The starting design was a 78-residue, four-helix minibinder modelled against a CoA pyrophosphatase from Vibrionaceae.

Target sequence: MNNQQQILSRFLLAPTTNYDTSHNVRVRQYVSKTDTFKQAAVLIPLVPRNDSFNILLTRRAKHLKHHPGQVAFPGGRHEAYDVDLIATAIRETKEETGILCKRSHILGQLPSLPTISGYMVTPFLSTIAPDYTPQLDPNEVDELFEVPIHYLLNPVNMRTQQFRVEGKIHTIYSIPFSNYSIWGATAQMIKLLSKQLWY

Starting design: MRLSEADREDVHAFFEFLVQEGQDLFEEVEDSGDDDLEEYGVEFMERAARELGRSFSPAARERIVEVFVRFVRRFRRR

Modelled complex:
Amino acid sequence: MNNQQQILSRFLLAPTTNYDTSHNVRVRQYVSKTDTFKQAAVLIPLVPRNDSFNILLTRRAKHLKHHPGQVAFPGGRHEAYDVDLIATAIRETKEETGILCKRSHILGQLPSLPTISGYMVTPFLSTIAPDYTPQLDPNEVDELFEVPIHYLLNPVNMRTQQFRVEGKIHTIYSIPFSNYSIWGATAQMIKLLSKQLWY
Amino acid sequence: MRLSEADREDVHAFFEFLVQEGQDLFEEVEDSGDDDLEEYGVEFMERAARELGRSFSPAARERIVEVFVRFVRRFRRR
Repeated sequence: MNNQQQILSRFLLAPTTNYDTSHNVRVRQYVSKTDTFKQAAVLIPLVPRNDSFNILLTRRAKHLKHHPGQVAFPGGRHEAYDVDLIATAIRETKEETGILCKRSHILGQLPSLPTISGYMVTPFLSTIAPDYTPQLDPNEVDELFEVPIHYLLNPVNMRTQQFRVEGKIHTIYSIPFSNYSIWGATAQMIKLLSKQLWY
Repeated sequence: MRLSEADREDVHAFFEFLVQEGQDLFEEVEDSGDDDLEEYGVEFMERAARELGRSFSPAARERIVEVFVRFVRRFRRR
């Protein structure tokens, strides 16, 4: 079994894990009790490179109202005409980047992650064609870049810092890569994926 | 510390917003002095209040700006 097949097999066979319980509790405390979470989906694109994968990420356009300039997986809000959240992830990826993802290439999903902005974000893992041709929507995405999977998922490359706020210690995760810093919900999803693939 | 429990909850909600939503601001503040950080802190706090649907008390506002400045100084250019 080649290295790409080993990586895919780990994902398919890995036991389900979940995000840090304290994150979910904290976010739910601070989002209004009367608000329901809006649904969103992201695609975690695995790009075959050499005998491995790179993971595709975007930098959001700096003029956006929410998460301007943030490094994120392609994706967005569920819309009523999406038949399901996989359709949301595929549609938003195409709209933002021009990249086509076939539903048959979806390997599965990670658990949904609540965000302080009131979204429940469901990440879907997919392979995409290594010769994809991006057509970025400059109203949504400034940049597209790939990170080797073994760098991105290696816990040694994740910085962990603690910060005290009002008697509680918060743990903050970030991953530096080139001139980027991966934070927030994206770093949380990467942390969970790392656990599922590497134990 | 003069914060009510509601004020403490507001400071925590602000911090979660900062950690999840504030990455673009760190790029803007990289060349700023410390006085500019407080002004950015007030500006970002007002954004957080709107997005979270909260009205921060004067005591919470003071603490929020303090938390913002302390966080940015530690995590700037990360």

Helix 1 ran past the target's helical Arg26 and Tyr30 toward its loop residues Ile116 and His67. Together with helix 4, it also covered a hydrophobic strand surface formed by target Phe163, Val165 and Ile172, beside Trp183. Every structure and binding outcome here was computed rather than measured.

## Variant 1: positions 23, 70 and 74

Mutating glutamine 23 to leucine, arginine 70 to asparagine and arginine 74 to histidine diminished predicted binding. Both helix 4 arginines had hydrogen-bonded to the target backbone, at Arg164 and Gln162, and their shorter replacements did not. Binder loop residue 23 traded target Gln70 and Ser181 for Trp183. Lost reach on helix 4 was a plausible cause, though no mutation was isolated.

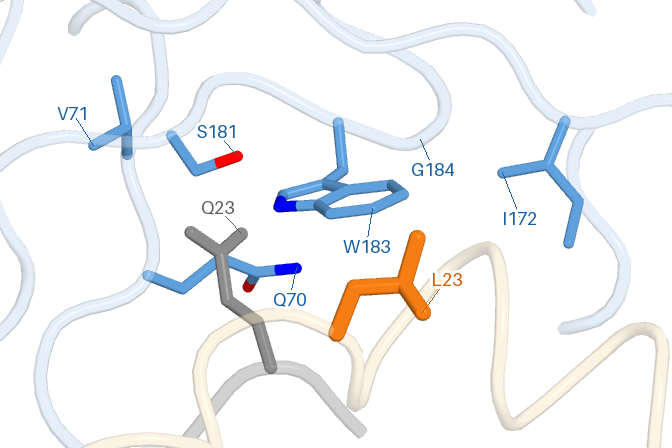
Glutamine 23 (gray, old) to leucine (orange, new), with target Gln70, Ser181 and Trp183 in blue. Only one of the repeated predictions is pictured each time, with dashes for its possible hydrogen bonds; the text counts only contacts that most of the models share.

## Variant 2: position 15

With phenylalanine 15 to tyrosine, modelled engagement of the target waned. This helix 1 ring had sat among target Phe163, Val165, His170 and Ile172. Tyrosine lost Ile172, and hydrogen bonds elsewhere to target Gln70 and Arg164 disappeared. The largely nonpolar site probably accommodated a hydroxyl poorly.

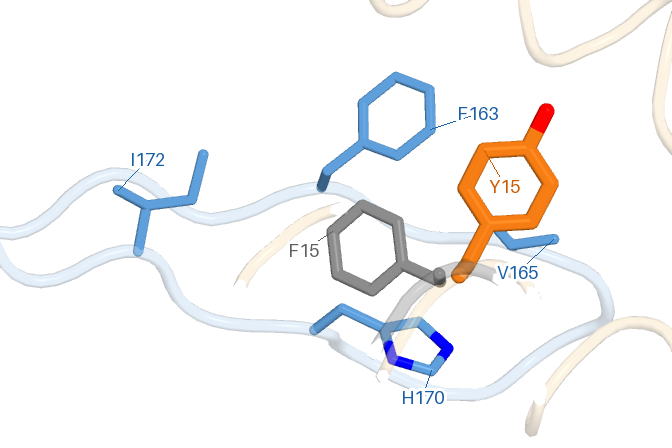
Phenylalanine 15 to tyrosine, with target Phe163, Val165, His170 and Ile172.

## Variant 3: position 75

Phenylalanine 75 to leucine gave a roughly equivalent predicted binder and was not kept. The helix 4 ring had rested against target Gln161, Phe163, Ile172 and Trp183, whereas leucine only grazed Gln161 and Trp183. That broad aromatic contact apparently contributed less than its size suggested.

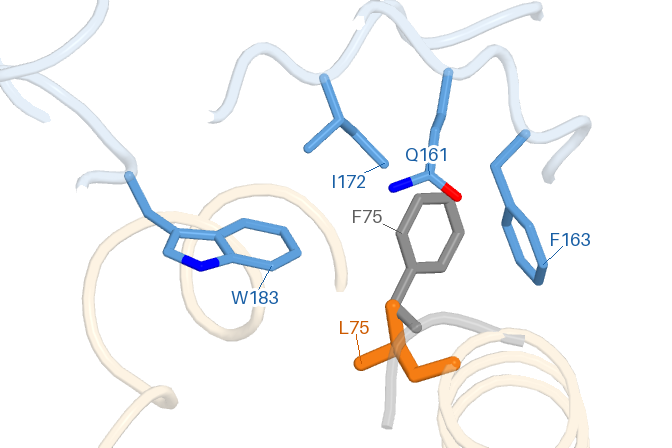
Phenylalanine 75 to leucine, with target Gln161, Phe163, Ile172 and Trp183.

## Variant 4: position 23

Incorporating glutamine 23 to threonine left expected affinity about the same. Threonine gave up target Gln70 and the hydrogen bond to the Ser181 backbone, settling against Trp183, while binder Arg77 reached the backbone of target Asn179. Gains and losses may have balanced, and the starting sequence remained the working design.

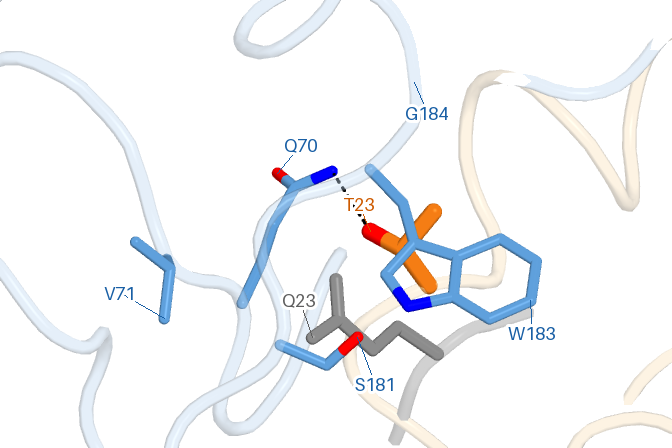
Glutamine 23 to threonine, with target Gln70, Ser181 and Trp183.

## Variant 5: position 20

The model estimated that glutamine 20 to glutamate boosted binding. This helix 1 residue kept its hydrogen bonds to target Gln70 and the Ile116 backbone, added others to Ser117 and His67, and touched Thr115. A carboxylate is a strong hydrogen-bond acceptor, which likely suited the donors of the Ile116 loop. Glu20 entered the working design.

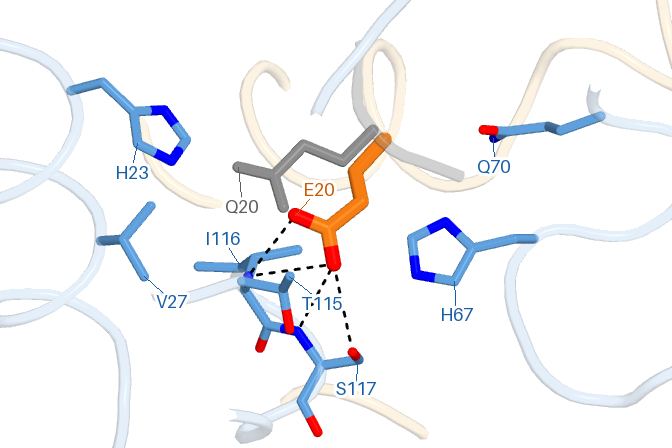
Glutamine 20 to glutamate, with target His67, Gln70, Thr115, Ile116 and Ser117.

## Variant 6: positions 12, 24 and 74

With histidine 12 to isoleucine, aspartate 24 to leucine and arginine 74 to valine, computed engagement weakened. On helix 1, His12 had spanned target Tyr30, Val165, Glu166 and Lys168, but isoleucine reached only Glu166. Binder Val74 lost the hydrogen bond to the target's Gln162 backbone, while loop residue Leu24 added contact with target Lys62. Either loss could have outweighed the new packing.

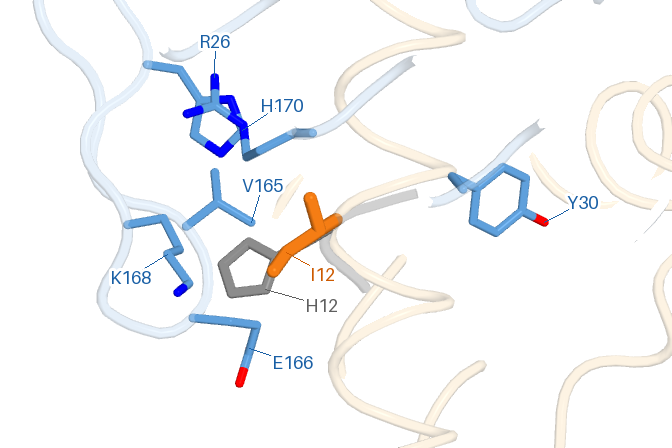
Histidine 12 to isoleucine, with target Tyr30, Val165, Glu166 and Lys168.

## Variant 7: positions 12 and 65

Histidine 12 to glutamine with valine 65 to isoleucine was predicted to bind about as well as the working design, which stayed unchanged. Glutamine hydrogen-bonded to the target backbone at Val165 and Glu166 but left Tyr30, perhaps an even exchange. Position 65, on helix 4, made no lasting target contact in either form.

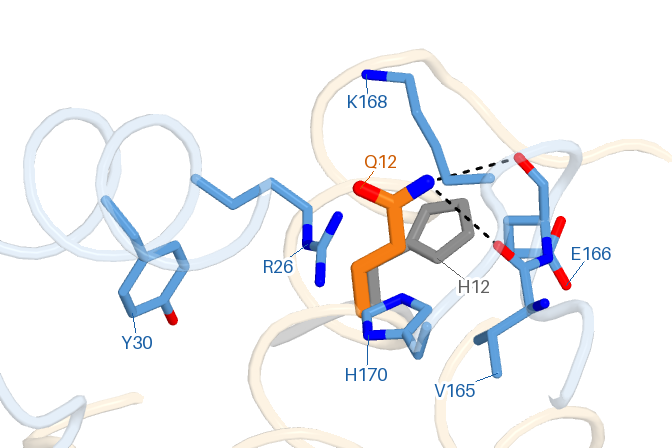
Histidine 12 to glutamine, with target Tyr30, Val165, Glu166 and Lys168.

## Variant 8: positions 9 and 16

Introducing glutamate 9 to aspartate and glutamate 16 to isoleucine, both on helix 1, raised predicted affinity. Glu16 had formed a salt bridge with target Arg26 and a hydrogen bond with His170. Isoleucine instead packed against both, retaining Tyr30 and Ile116, and binder Asp9 sat more firmly on Tyr30. A nonpolar residue at 16 may have avoided the cost of partly burying a charge, although the mutations were not separated. Both were carried forward, even though binder Glu20 lost its bonds to target Ser117.

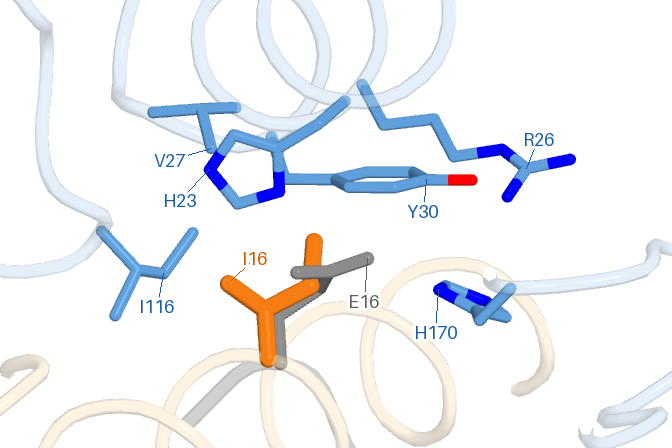
Glutamate 16 to isoleucine, with target Arg26, Tyr30, Ile116 and His170.

## Variant 9: positions 12, 29 and 36

Histidine 12 to glutamine, valine 29 to leucine and aspartate 36 to glutamate together strengthened modelled binding, and all were kept. This time Gln12 held on to target Tyr30 and the hydrogen bond to His170 while adding one to the Val165 backbone. Binder residues 29 and 36, on helices 2 and 3, had no persistent target contacts. Since glutamine had brought no gain in variant 7, the contacts did not fully explain this result.

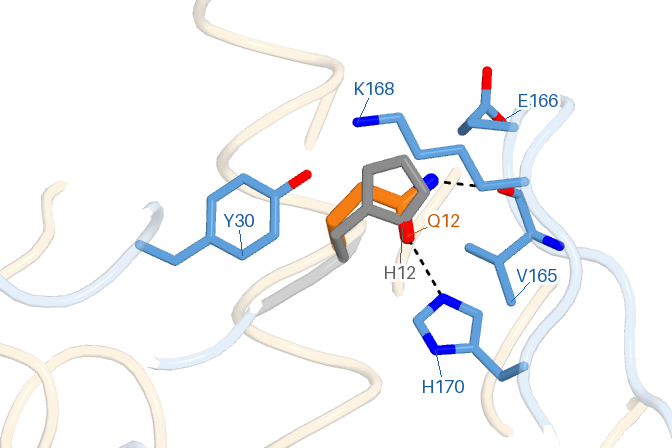
Histidine 12 to glutamine, with target Tyr30, Val165 and His170.

## Variant 10: positions 8, 15 and 75

With arginine 8 to lysine, phenylalanine 15 to tyrosine and phenylalanine 75 to methionine, predicted engagement fell. Position 8, on helix 1, only brushed target Glu166 either way, and Met75 retained just target Ile172. Binder Tyr15 again lost Ile172, making the hydroxyl the likeliest cause given variant 2.

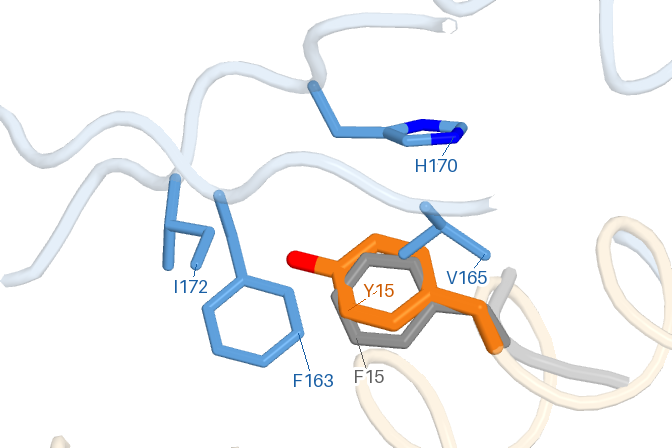
Phenylalanine 15 to tyrosine, beside target Phe163, Val165, His170 and Ile172.

## Variant 11: positions 23, 27 and 75

Glutamine 23 to methionine, glutamate 27 to lysine and phenylalanine 75 to arginine made a poorer predicted binder. The charge reversal on helix 2 removed a salt bridge to target Arg59, and Met23 lost target Gln70. Binder Arg75 hydrogen-bonded to target Gln161 but left Phe163 and Ile172. Either new positive charge may have been poorly placed.

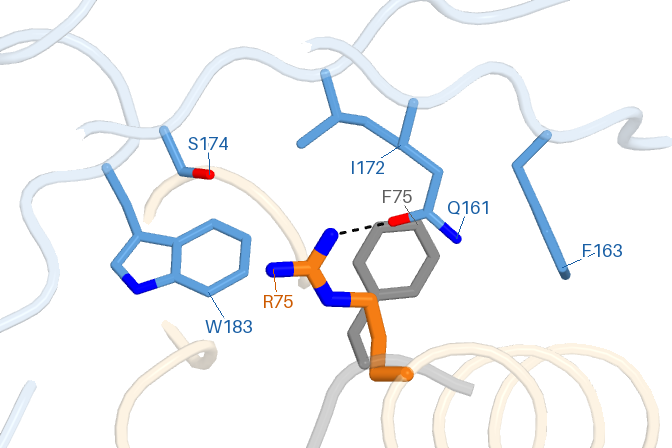
Phenylalanine 75 to arginine, with target Gln161, Phe163, Ile172 and Trp183.

## Variant 12: positions 24, 26 and 75

Incorporating aspartate 24 to leucine, phenylalanine 26 to valine and phenylalanine 75 to methionine scarcely altered expected affinity, and none was kept. Leu24 lay along target Lys62, Pro68 and Gly69. Val26, on helix 2, still met target Trp183, and Met75 covered target Ile172 and Trp183. These sites seemed to accept varied nonpolar shapes.

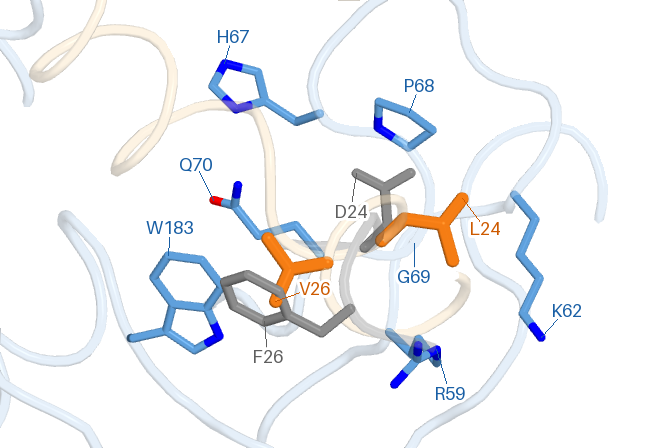
Aspartate 24 to leucine and phenylalanine 26 to valine, with target Lys62, Pro68, Gly69 and Trp183.

## Variant 13: positions 16 and 26

The model estimated that isoleucine 16 to methionine with phenylalanine 26 to proline left binding essentially unchanged, so the working design stood. Methionine filled the same site, exchanging target His170 for Val27, consistent with a general preference for nonpolar side chains there. Pro26 lost target Trp183, and binder Glu27 lost its salt bridge, though new contacts from binder Arg76 to target Arg159 and Gln161 may have compensated.

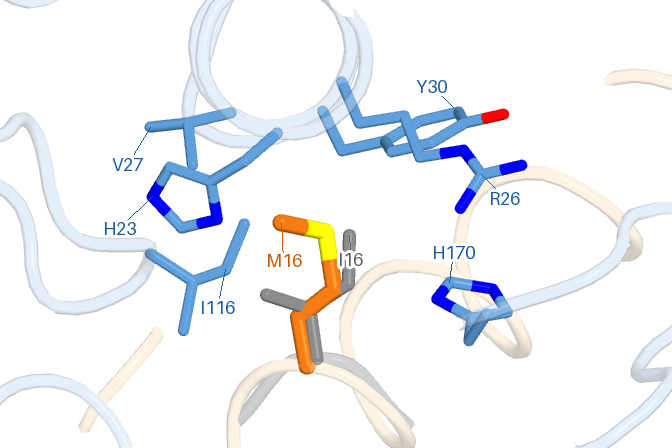
Isoleucine 16 to methionine, with target Arg26, Val27, Tyr30, Ile116 and His170.

## Variant 14: position 20

With glutamate 20 to phenylalanine, modelled engagement declined. Glutamate had lain against target Thr115 and Ile116 and hydrogen-bonded to the latter's backbone. The ring contacted target His23 and Ala185 instead, packing that apparently could not replace the polar anchor.

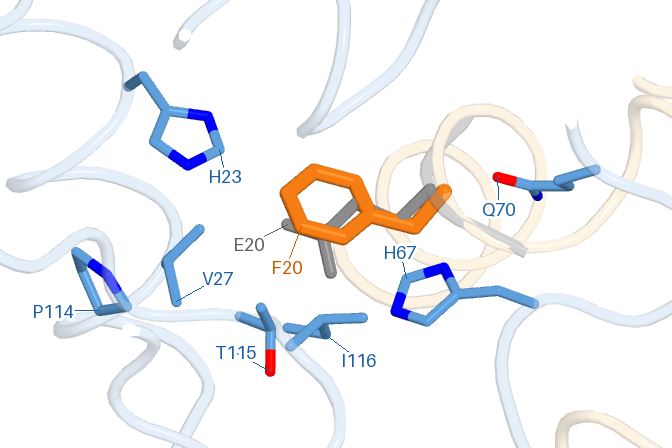
Glutamate 20 to phenylalanine, with target His23, Thr115 and Ile116.

## Variant 15: positions 21, 24 and 75

Glutamate 21 to isoleucine, aspartate 24 to phenylalanine and phenylalanine 75 to histidine gave a weaker predicted binder than the working design. On helix 1, residue 21 lost its hydrogen bonds to target His67 and Gln70, while Phe24 retained only target Pro68. Binder His75 exchanged its packing for a hydrogen bond to target Gln161. Any of these losses could have contributed.

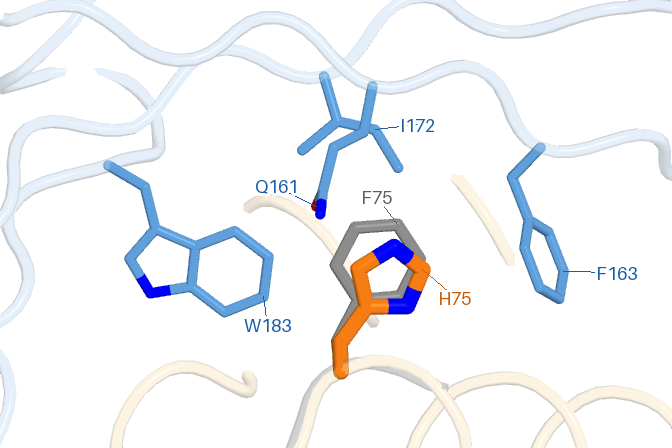
Phenylalanine 75 to histidine, with target Gln161, Phe163, Ile172 and Trp183.

## What the target wants

The best design came from variant 9 and carried Asp9, Gln12, Ile16, Glu20, Leu29 and Glu36. It was predicted to bind far better than the start, with a confidently modelled interface.

Final design: MRLSEADRDDVQAFFIFLVEEGQDLFEELEDSGDDELEEYGVEFMERAARELGRSFSPAARERIVEVFVRFVRRFRRR

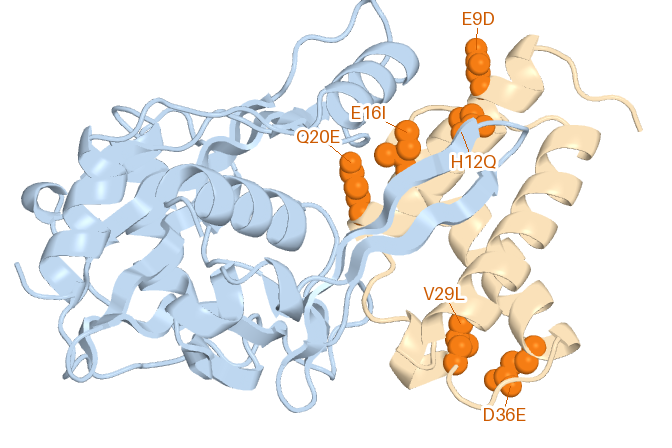
The final complex, with the target pale blue, the binder pale orange and the mutated side chains as orange spheres.

The predictions favored an interface carried by helix 1: phenylalanine at 15 against the target's hydrophobic strands, and glutamate at 20 against the backbone of target Ile116. With less certainty, since these mutations came in groups, they favored a nonpolar residue at 16 beside target Tyr30, hydrogen-bonding side chains at 12 and 21, and arginines at 70 and 74 reaching the target backbone.

Binder positions 23, 24 and 26 tolerated some substitution, and 75 accepted other nonpolar residues. The clearest things to avoid were tyrosine at 15 and phenylalanine at 20. Arginine or histidine at 75 and lysine at 27 also deserve caution, having appeared only in combinations predicted to bind less well.